Interviewer: The target is 2'-deoxynucleoside 5'-phosphate N-hydrolase 1.

Its sequence: MKAYITCPISHTRERLNLLPEIKKIVEARGIEAFVFKEGGTPEEIFQRDYRELKTSDLLIAEVSERSHGVGIEIGLSYALGLKRILLIERGQYVSKLAEGIPDTILIEYKDSQELKELLDNALK

The starting minibinder: MEDLSEEEKYEELMRYRNEAKRYIEEEGEKGKEKAIAIVGEVFALFQDEESELIVEAFRELVEEVLNN

Co-folded model of the target and the binder:
Amino acid sequence: MKAYITCPISHTRERLNLLPEIKKIVEARGIEAFVFKEGGTPEEIFQRDYRELKTSDLLIAEVSERSHGVGIEIGLSYALGLKRILLIERGQYVSKLAEGIPDTILIEYKDSQELKELLDNALK
Amino acid sequence: MEDLSEEEKYEELMRYRNEAKRYIEEEGEKGKEKAIAIVGEVFALFQDEESELIVEAFRELVEEVLNN
């Protein structure tokens, strides 16, 4: 099983700080993890994302901020038949379009400690 | 998308659907990849829409891509 892990990066780099901890939780469950990486032309980024999503079974996406890039990853995951876990900070709102996608788990968290606990429970 | 009416948004989504369908019908495996890319872009563009019409239209786009 392989998970693709991503977050918004344009506004707050604080979401990026979550990715190493999410990766640890995923790998502790024996799941291969790919973490979204910055860099490259828009074409190179898309081809990498497409290739990594196509070989994945699960998308884990932080969605507390609206992001075009994360939006593309969510849409691709649906068309490629992945399951999804969406992580949203308490007080933020999730896209109605995302709520309508099947095989999607929404995890609302108040802080990083709760995020880790809830995600670990969802991966059982 | 904030300046468009619901009907105009629906028509825009339908243009993407027609483009995806054309790729699938005309370009084989490469067409399928392009149709999948269209699904990603459409989600990104329409993700803030709250209209049930738009949500359903998006699901129909994905079903068409998945079933071909």

All structures and binding outcomes here are computed predictions, not measurements.

The first step combines Ala44→Pro, Phe58→His and Arg59→Lys in the binder. What happens?

Designer: It comes out far behind the starting design, our reference, in the prediction. Ala44 originally rests against target His68, Gly71 and Ile72, Phe58 against target Tyr78 and Leu97, and Arg59 hydrogen-bonds to the backbone of target Gly100. The variant has no reliable placement. Proline may disrupt the binder's second helix, but its effect isn't isolated.

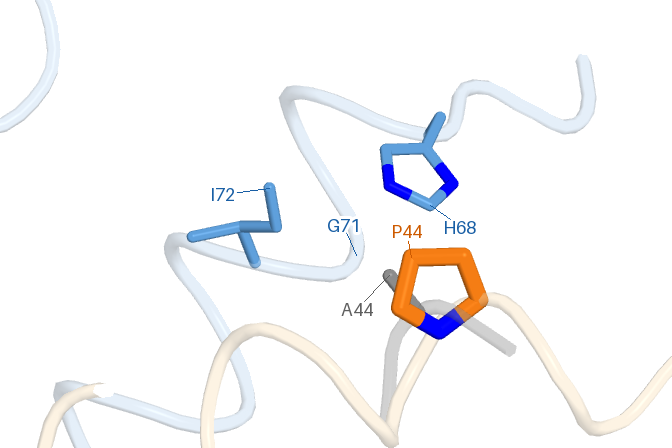
Ala44→Pro overlaid on the earlier pose, with the old side chain gray, the new one orange, and target His68, Gly71 and Ile72 blue. Dashes in these pictures mark polar contacts in a single prediction; the description keeps to bonds found in a majority of the models.

Interviewer: What about Leu45→Met, on that same helix?

Designer: The prediction puts it about level, so the reference stays. Leucine lies against target His68, while methionine only grazes it, suggesting that this contact matters little.

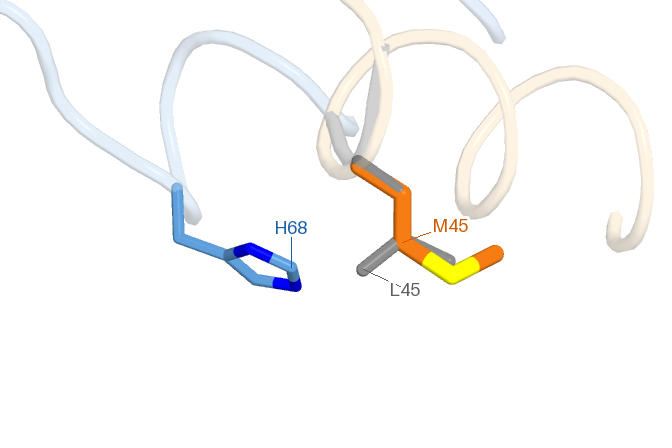
Leu45→Met beside target His68.

Interviewer: And Gly40→Leu, about a turn earlier?

Designer: That comes out far behind. Glycine lightly brushes target Gly71, Ile72, Gly75 and Leu76, and with leucine no dependable complex is predicted. The helices probably approach too closely here to admit a bulky side chain.

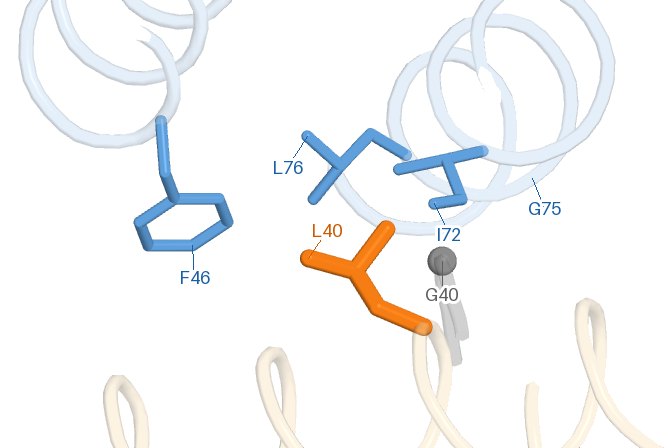
Gly40→Leu with target Phe46, Ile72, Gly75 and Leu76.

Interviewer: How does Val55→Ile fare, in the third helix?

Designer: It comes out ahead in the prediction and becomes the reference. Valine touches target Lys96 and Leu97, whereas isoleucine settles on Leu97. Elsewhere, binder Glu33 gains a hydrogen bond to target Gln47. The slightly larger hydrophobic side chain may fit against the leucine more snugly.

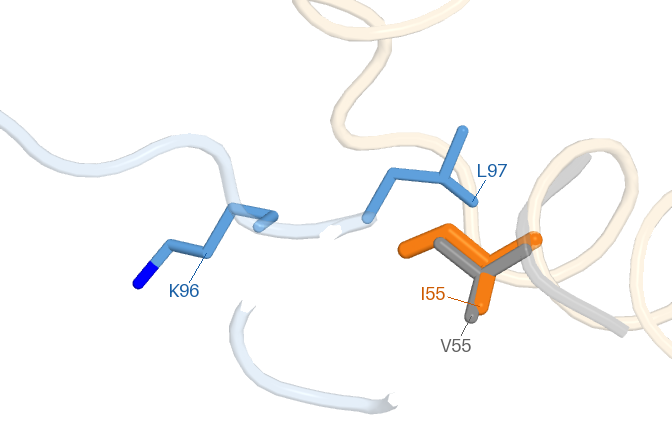
Val55→Ile with target Lys96 and Leu97.

Interviewer: What does Asp48→Asn do in the loop between those helices?

Designer: It leaves the design behind the reference. Aspartate forms a salt bridge with target Arg66, and asparagine keeps the packing but loses the bridge. Since the two are nearly the same size, the negative charge is probably what counts.

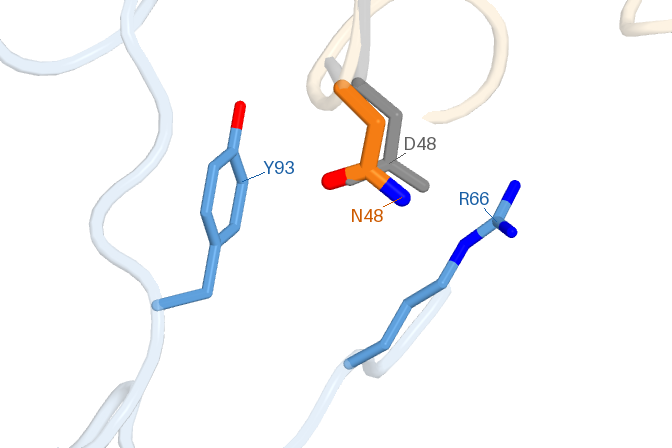
Asp48→Asn with target Arg66 and Tyr93.

Interviewer: And next door in the binder, Gln47→Met?

Designer: This also comes out behind. Methionine keeps the contact with target Arg66 and the main-chain hydrogen bond to target Ser95, but lacks glutamine's bond to the backbone of target Ser67. Binder Leu45 also leaves target His68. Losing the polar contact may explain the cost in this setting.

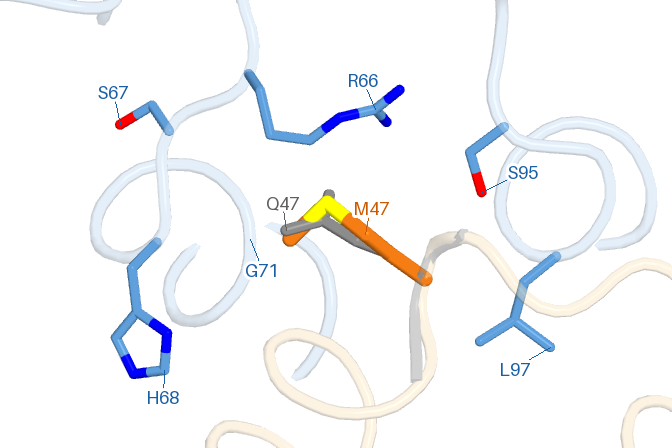
Gln47→Met with target Arg66, Ser67, His68 and Ser95.

Interviewer: Suppose Val39→Ile, Glu41→Asp and Phe43→Leu come together in the second helix.

Designer: Then the design falls far behind in the prediction, with no trustworthy pose. In the reference, Val39 meets target Gly75 and Ala79, and Glu41 hydrogen-bonds to target His68. Phe43 nestles among target Gly71, Ile74, Gly75, Leu97, Ala98 and Ile101. Leucine might underfill that hydrophobic pocket, though any of these mutations could contribute.

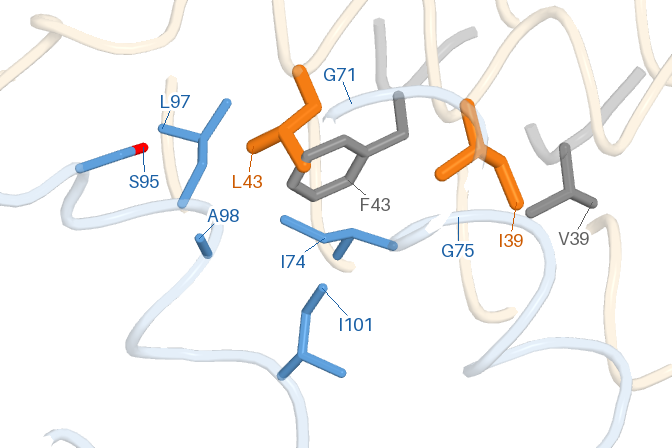
Phe43→Leu and Val39→Ile with target Ile74, Gly75, Leu97 and Ile101.

Interviewer: What comes of Gly40→Arg?

Designer: It comes out far behind. Where glycine sits close to the target helix around Gly71 and Gly75, arginine leaves the binder without a convincing placement. A greasy side chain and a charged one fare alike here, which points to a lack of room.

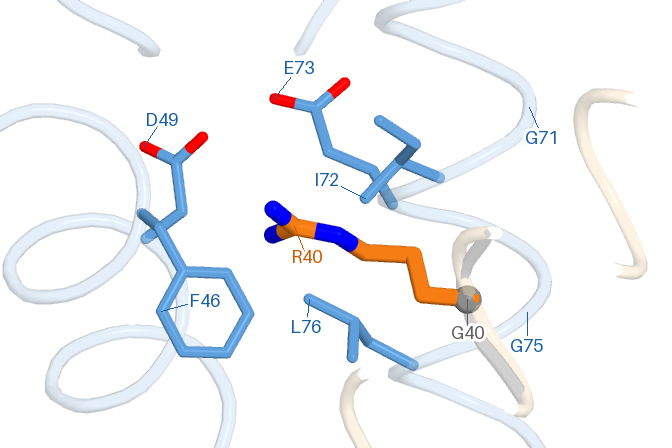
Gly40→Arg overlaid on the earlier pose, with target Gly71, Ile72, Gly75 and Leu76.

Interviewer: How about Ile36→Phe, Phe43→Val and Leu66→Lys?

Designer: Together they land far behind, and the binder's position becomes uncertain. Ile36 normally lies against target Tyr50, Ala79 and Leu80, and Leu66 against that same alanine. A ring at 36 could crowd its site, and valine at 43 could leave the pocket partly empty, but this step can't separate the causes.

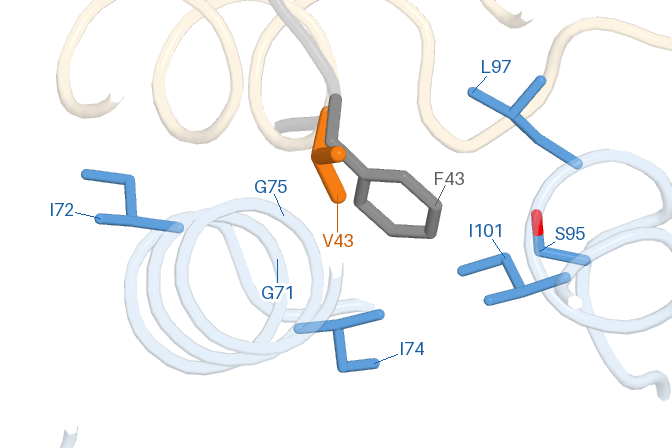
Phe43→Val overlaid on the earlier pose, with target Ile74, Gly75, Leu97 and Ile101.

Interviewer: And Gln47→Leu with Ile55→Val and Val62→Thr?

Designer: The prediction places that far behind. Leu47 loses target Arg66 and Ser67 while staying with Ser95, Val55 still touches target Leu97, and Thr62 reaches target Ala79 as well as Tyr78. Binder Leu45 and Leu66 lose their packing. A new salt bridge from binder Glu29 to target Lys54 and a hydrogen bond from binder Glu63 to target Tyr78 apparently don't compensate. Undoing the earlier gain at 55 probably contributes.

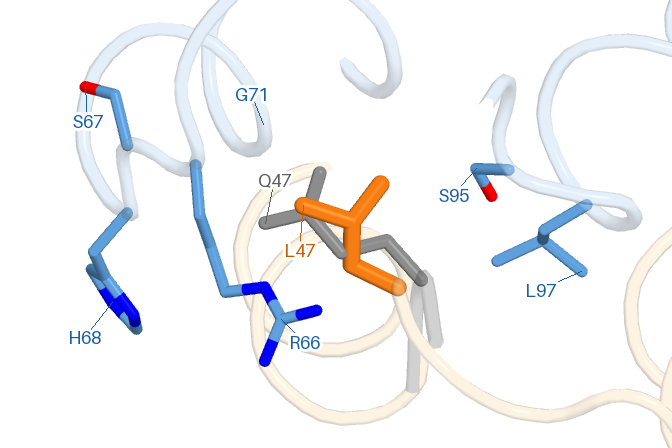
Gln47→Leu with target Arg66, Ser67 and Ser95.

Interviewer: What about Ala44→Arg alone?

Designer: Far behind the reference again. Alanine's methyl group tucks against target His68, Gly71 and Ile72, and arginine yields no reliable docking. It is probably too long for so tight a spot.

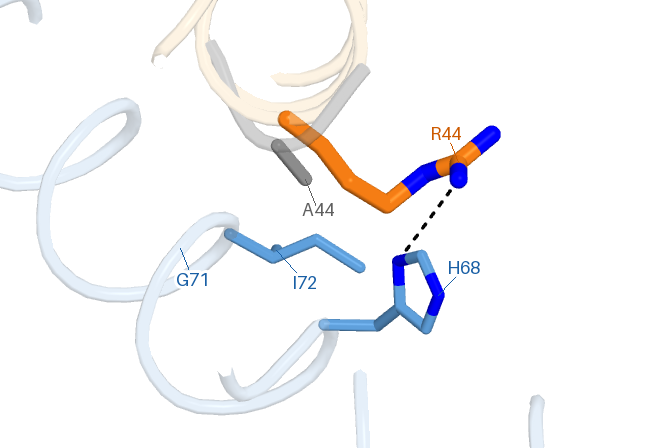
Ala44→Arg with target His68, Gly71 and Ile72.

Interviewer: Where do Gln47→Leu, Glu50→Pro and Val62→Phe leave the design?

Designer: They leave it far behind, without a credible pose. In the reference, Gln47 bonds to target Ser67, the loop's Glu50 touches target Lys96, and Val62 meets target Tyr78. A lost hydrogen bond, a stiffened loop and crowding at the tyrosine are all plausible causes.

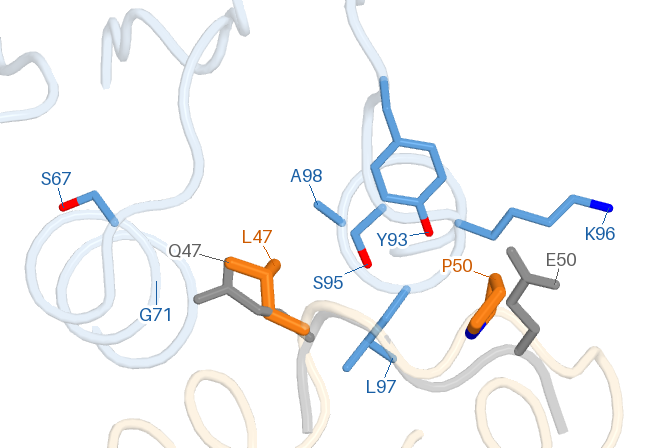
Gln47→Leu and Glu50→Pro with target Ser67, Tyr93, Ser95 and Lys96.

Interviewer: And Phe43→Leu, Leu45→Asp and Gln47→Arg?

Designer: This set comes out far behind too, and its contacts can't be assigned with confidence. It removes the ring from the pocket, puts a charge where leucine met target His68, and brings a positive side chain toward target Arg66. Every step replacing Phe43 has fared badly, which suggests the ring matters, though none changes it alone.

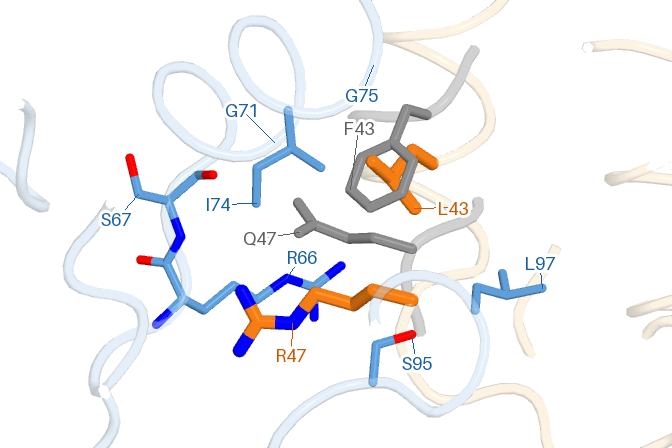
Gln47→Arg and Phe43→Leu with target Arg66, Ser67, Ile74 and Leu97.

Interviewer: What does Leu66→Lys do by itself?

Designer: It comes out ahead in the prediction and joins Ile55 in the reference. Near the end of the third helix, lysine lies against target Ala79 just as leucine does, so the contacts don't explain the gain. Its carbon chain may preserve the packing while its charged tip suits the solvent. The earlier setback involving this mutation probably stems from its companions.

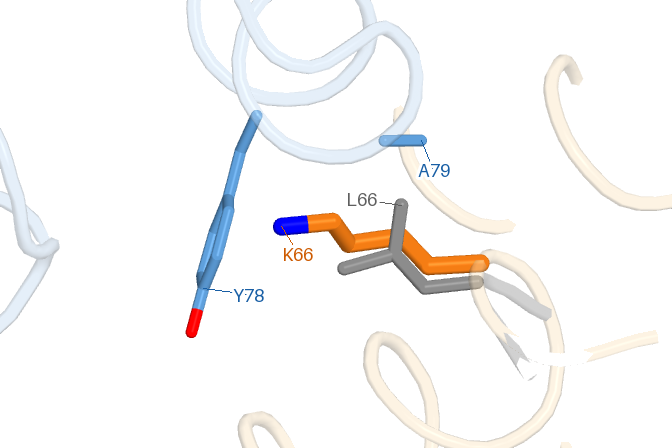
Leu66→Lys with target Tyr78 and Ala79.

Interviewer: How about Glu52→Asp, early in that helix?

Designer: That one comes out behind. Although Glu52 pairs with target Lys96 in the starting design, it has no lasting contact in the current reference, and neither does aspartate. Binder Phe43 shifts from target Gly71 and Ala98 toward Tyr78, binder Gln47 gains a main-chain bond with target Leu97, and binder Glu50 trades packing against target Lys96 for a salt bridge. Aspartate favors helices less, so it may subtly alter how the binder sits.

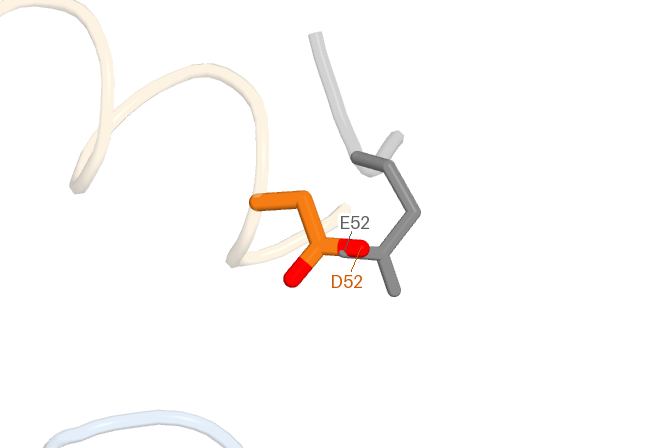
Glu52→Asp, with the old binder overlaid on the new pose and no target residue near enough to draw.

Interviewer: And Met1→Phe together with Gln47→Met and Glu52→Asp?

Designer: The combination ends up behind in the prediction. Position 1 has no steady contact either way. Met47 keeps its bond to target Ser95 but loses Arg66 and Ser67, and binder Leu45 leaves target His68. Asp52 now forms a salt bridge with target Lys96, to which binder Glu50 adds a backbone hydrogen bond. New polar contacts evidently don't guarantee a gain.

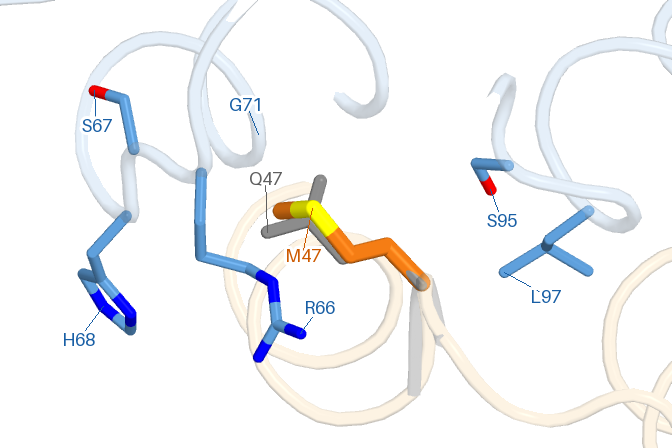
Gln47→Met with target Arg66, Ser67, His68 and Ser95.

Interviewer: What about Glu12→Val, in the first helix?

Designer: It comes out roughly even and isn't kept. Neither residue engages the target steadily, and a new hydrogen bond from binder Glu50 to target Tyr93 brings no evident benefit.

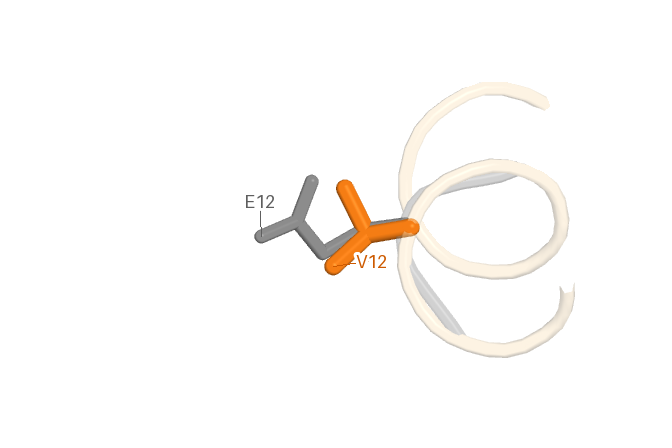
Glu12→Val, with no target residue near enough to draw.

Interviewer: And Gln47→Met with Leu61→Phe and Val62→Ala?

Designer: These come out ahead in the prediction, and all three enter the reference. Met47 retains only the main-chain bond to target Ser95, position 61 still has no steady target contact, and Ala62 stays against target Tyr78. Binder Ile36 gains packing with target Leu76, and binder Glu50 and Glu63 gain hydrogen bonds to target Tyr93 and Tyr78 respectively, while binder Leu45 loses target His68. Since Gln47→Met alone falls behind in an earlier step, the third-helix mutations may compensate by adjusting the fit, but neither is isolated.

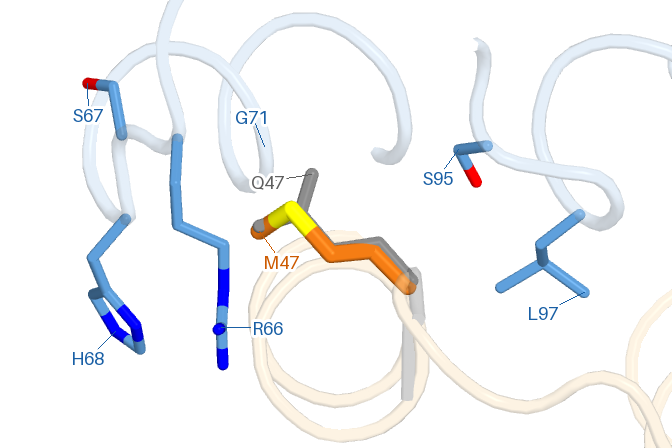
Gln47→Met with target Arg66, Ser67, Ser95 and Leu97.

Interviewer: Which design is best overall?

Designer: That one, carrying Gln47→Met, Val55→Ile, Leu61→Phe, Val62→Ala and Leu66→Lys. It comes out far ahead of the start, with a confidently predicted interface.

Its sequence: MEDLSEEEKYEELMRYRNEAKRYIEEEGEKGKEKAIAIVGEVFALFMDEESELIIEAFREFAEEVKNN

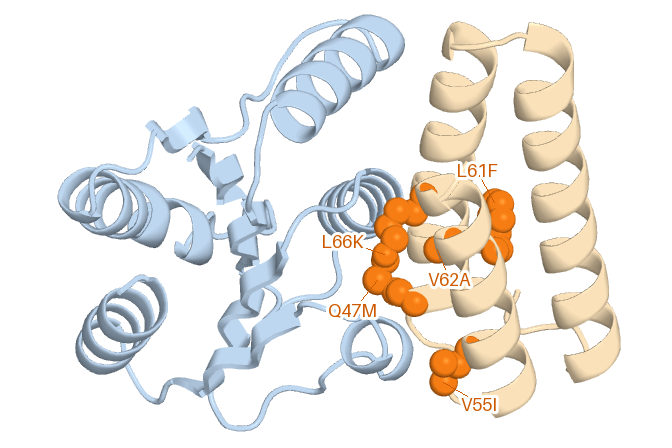
The whole final complex, with the target pale blue, the binder pale orange and side chains that differ from the start as orange spheres.

Interviewer: So what does this target want from a binder?

Designer: The predictions favor a close-fitting, hydrophobic second helix. Binder Phe43 fills the pocket lined by target Ile74, Leu97 and Ile101, Ile36 and Val39 cover the patch around target Ala79, and tiny Gly40 and Ala44 appear to permit the close approach. In the loop, they favor a negative Asp48 opposite target Arg66.

Along the third helix, the favored design has Ile55 and Phe58 against target Leu97, Ala62 and Glu63 at target Tyr78, and Lys66 beside target Ala79. Glutamate is preferred to aspartate at 52, and methionine at 47 comes out ahead only alongside Phe61 and Ala62.

The predictions argue against bulk at binder positions 40 and 44 and against neutralizing Asp48. Less directly, since the evidence comes from combined mutations, they also discourage shrinking Phe43 or putting proline at the interface.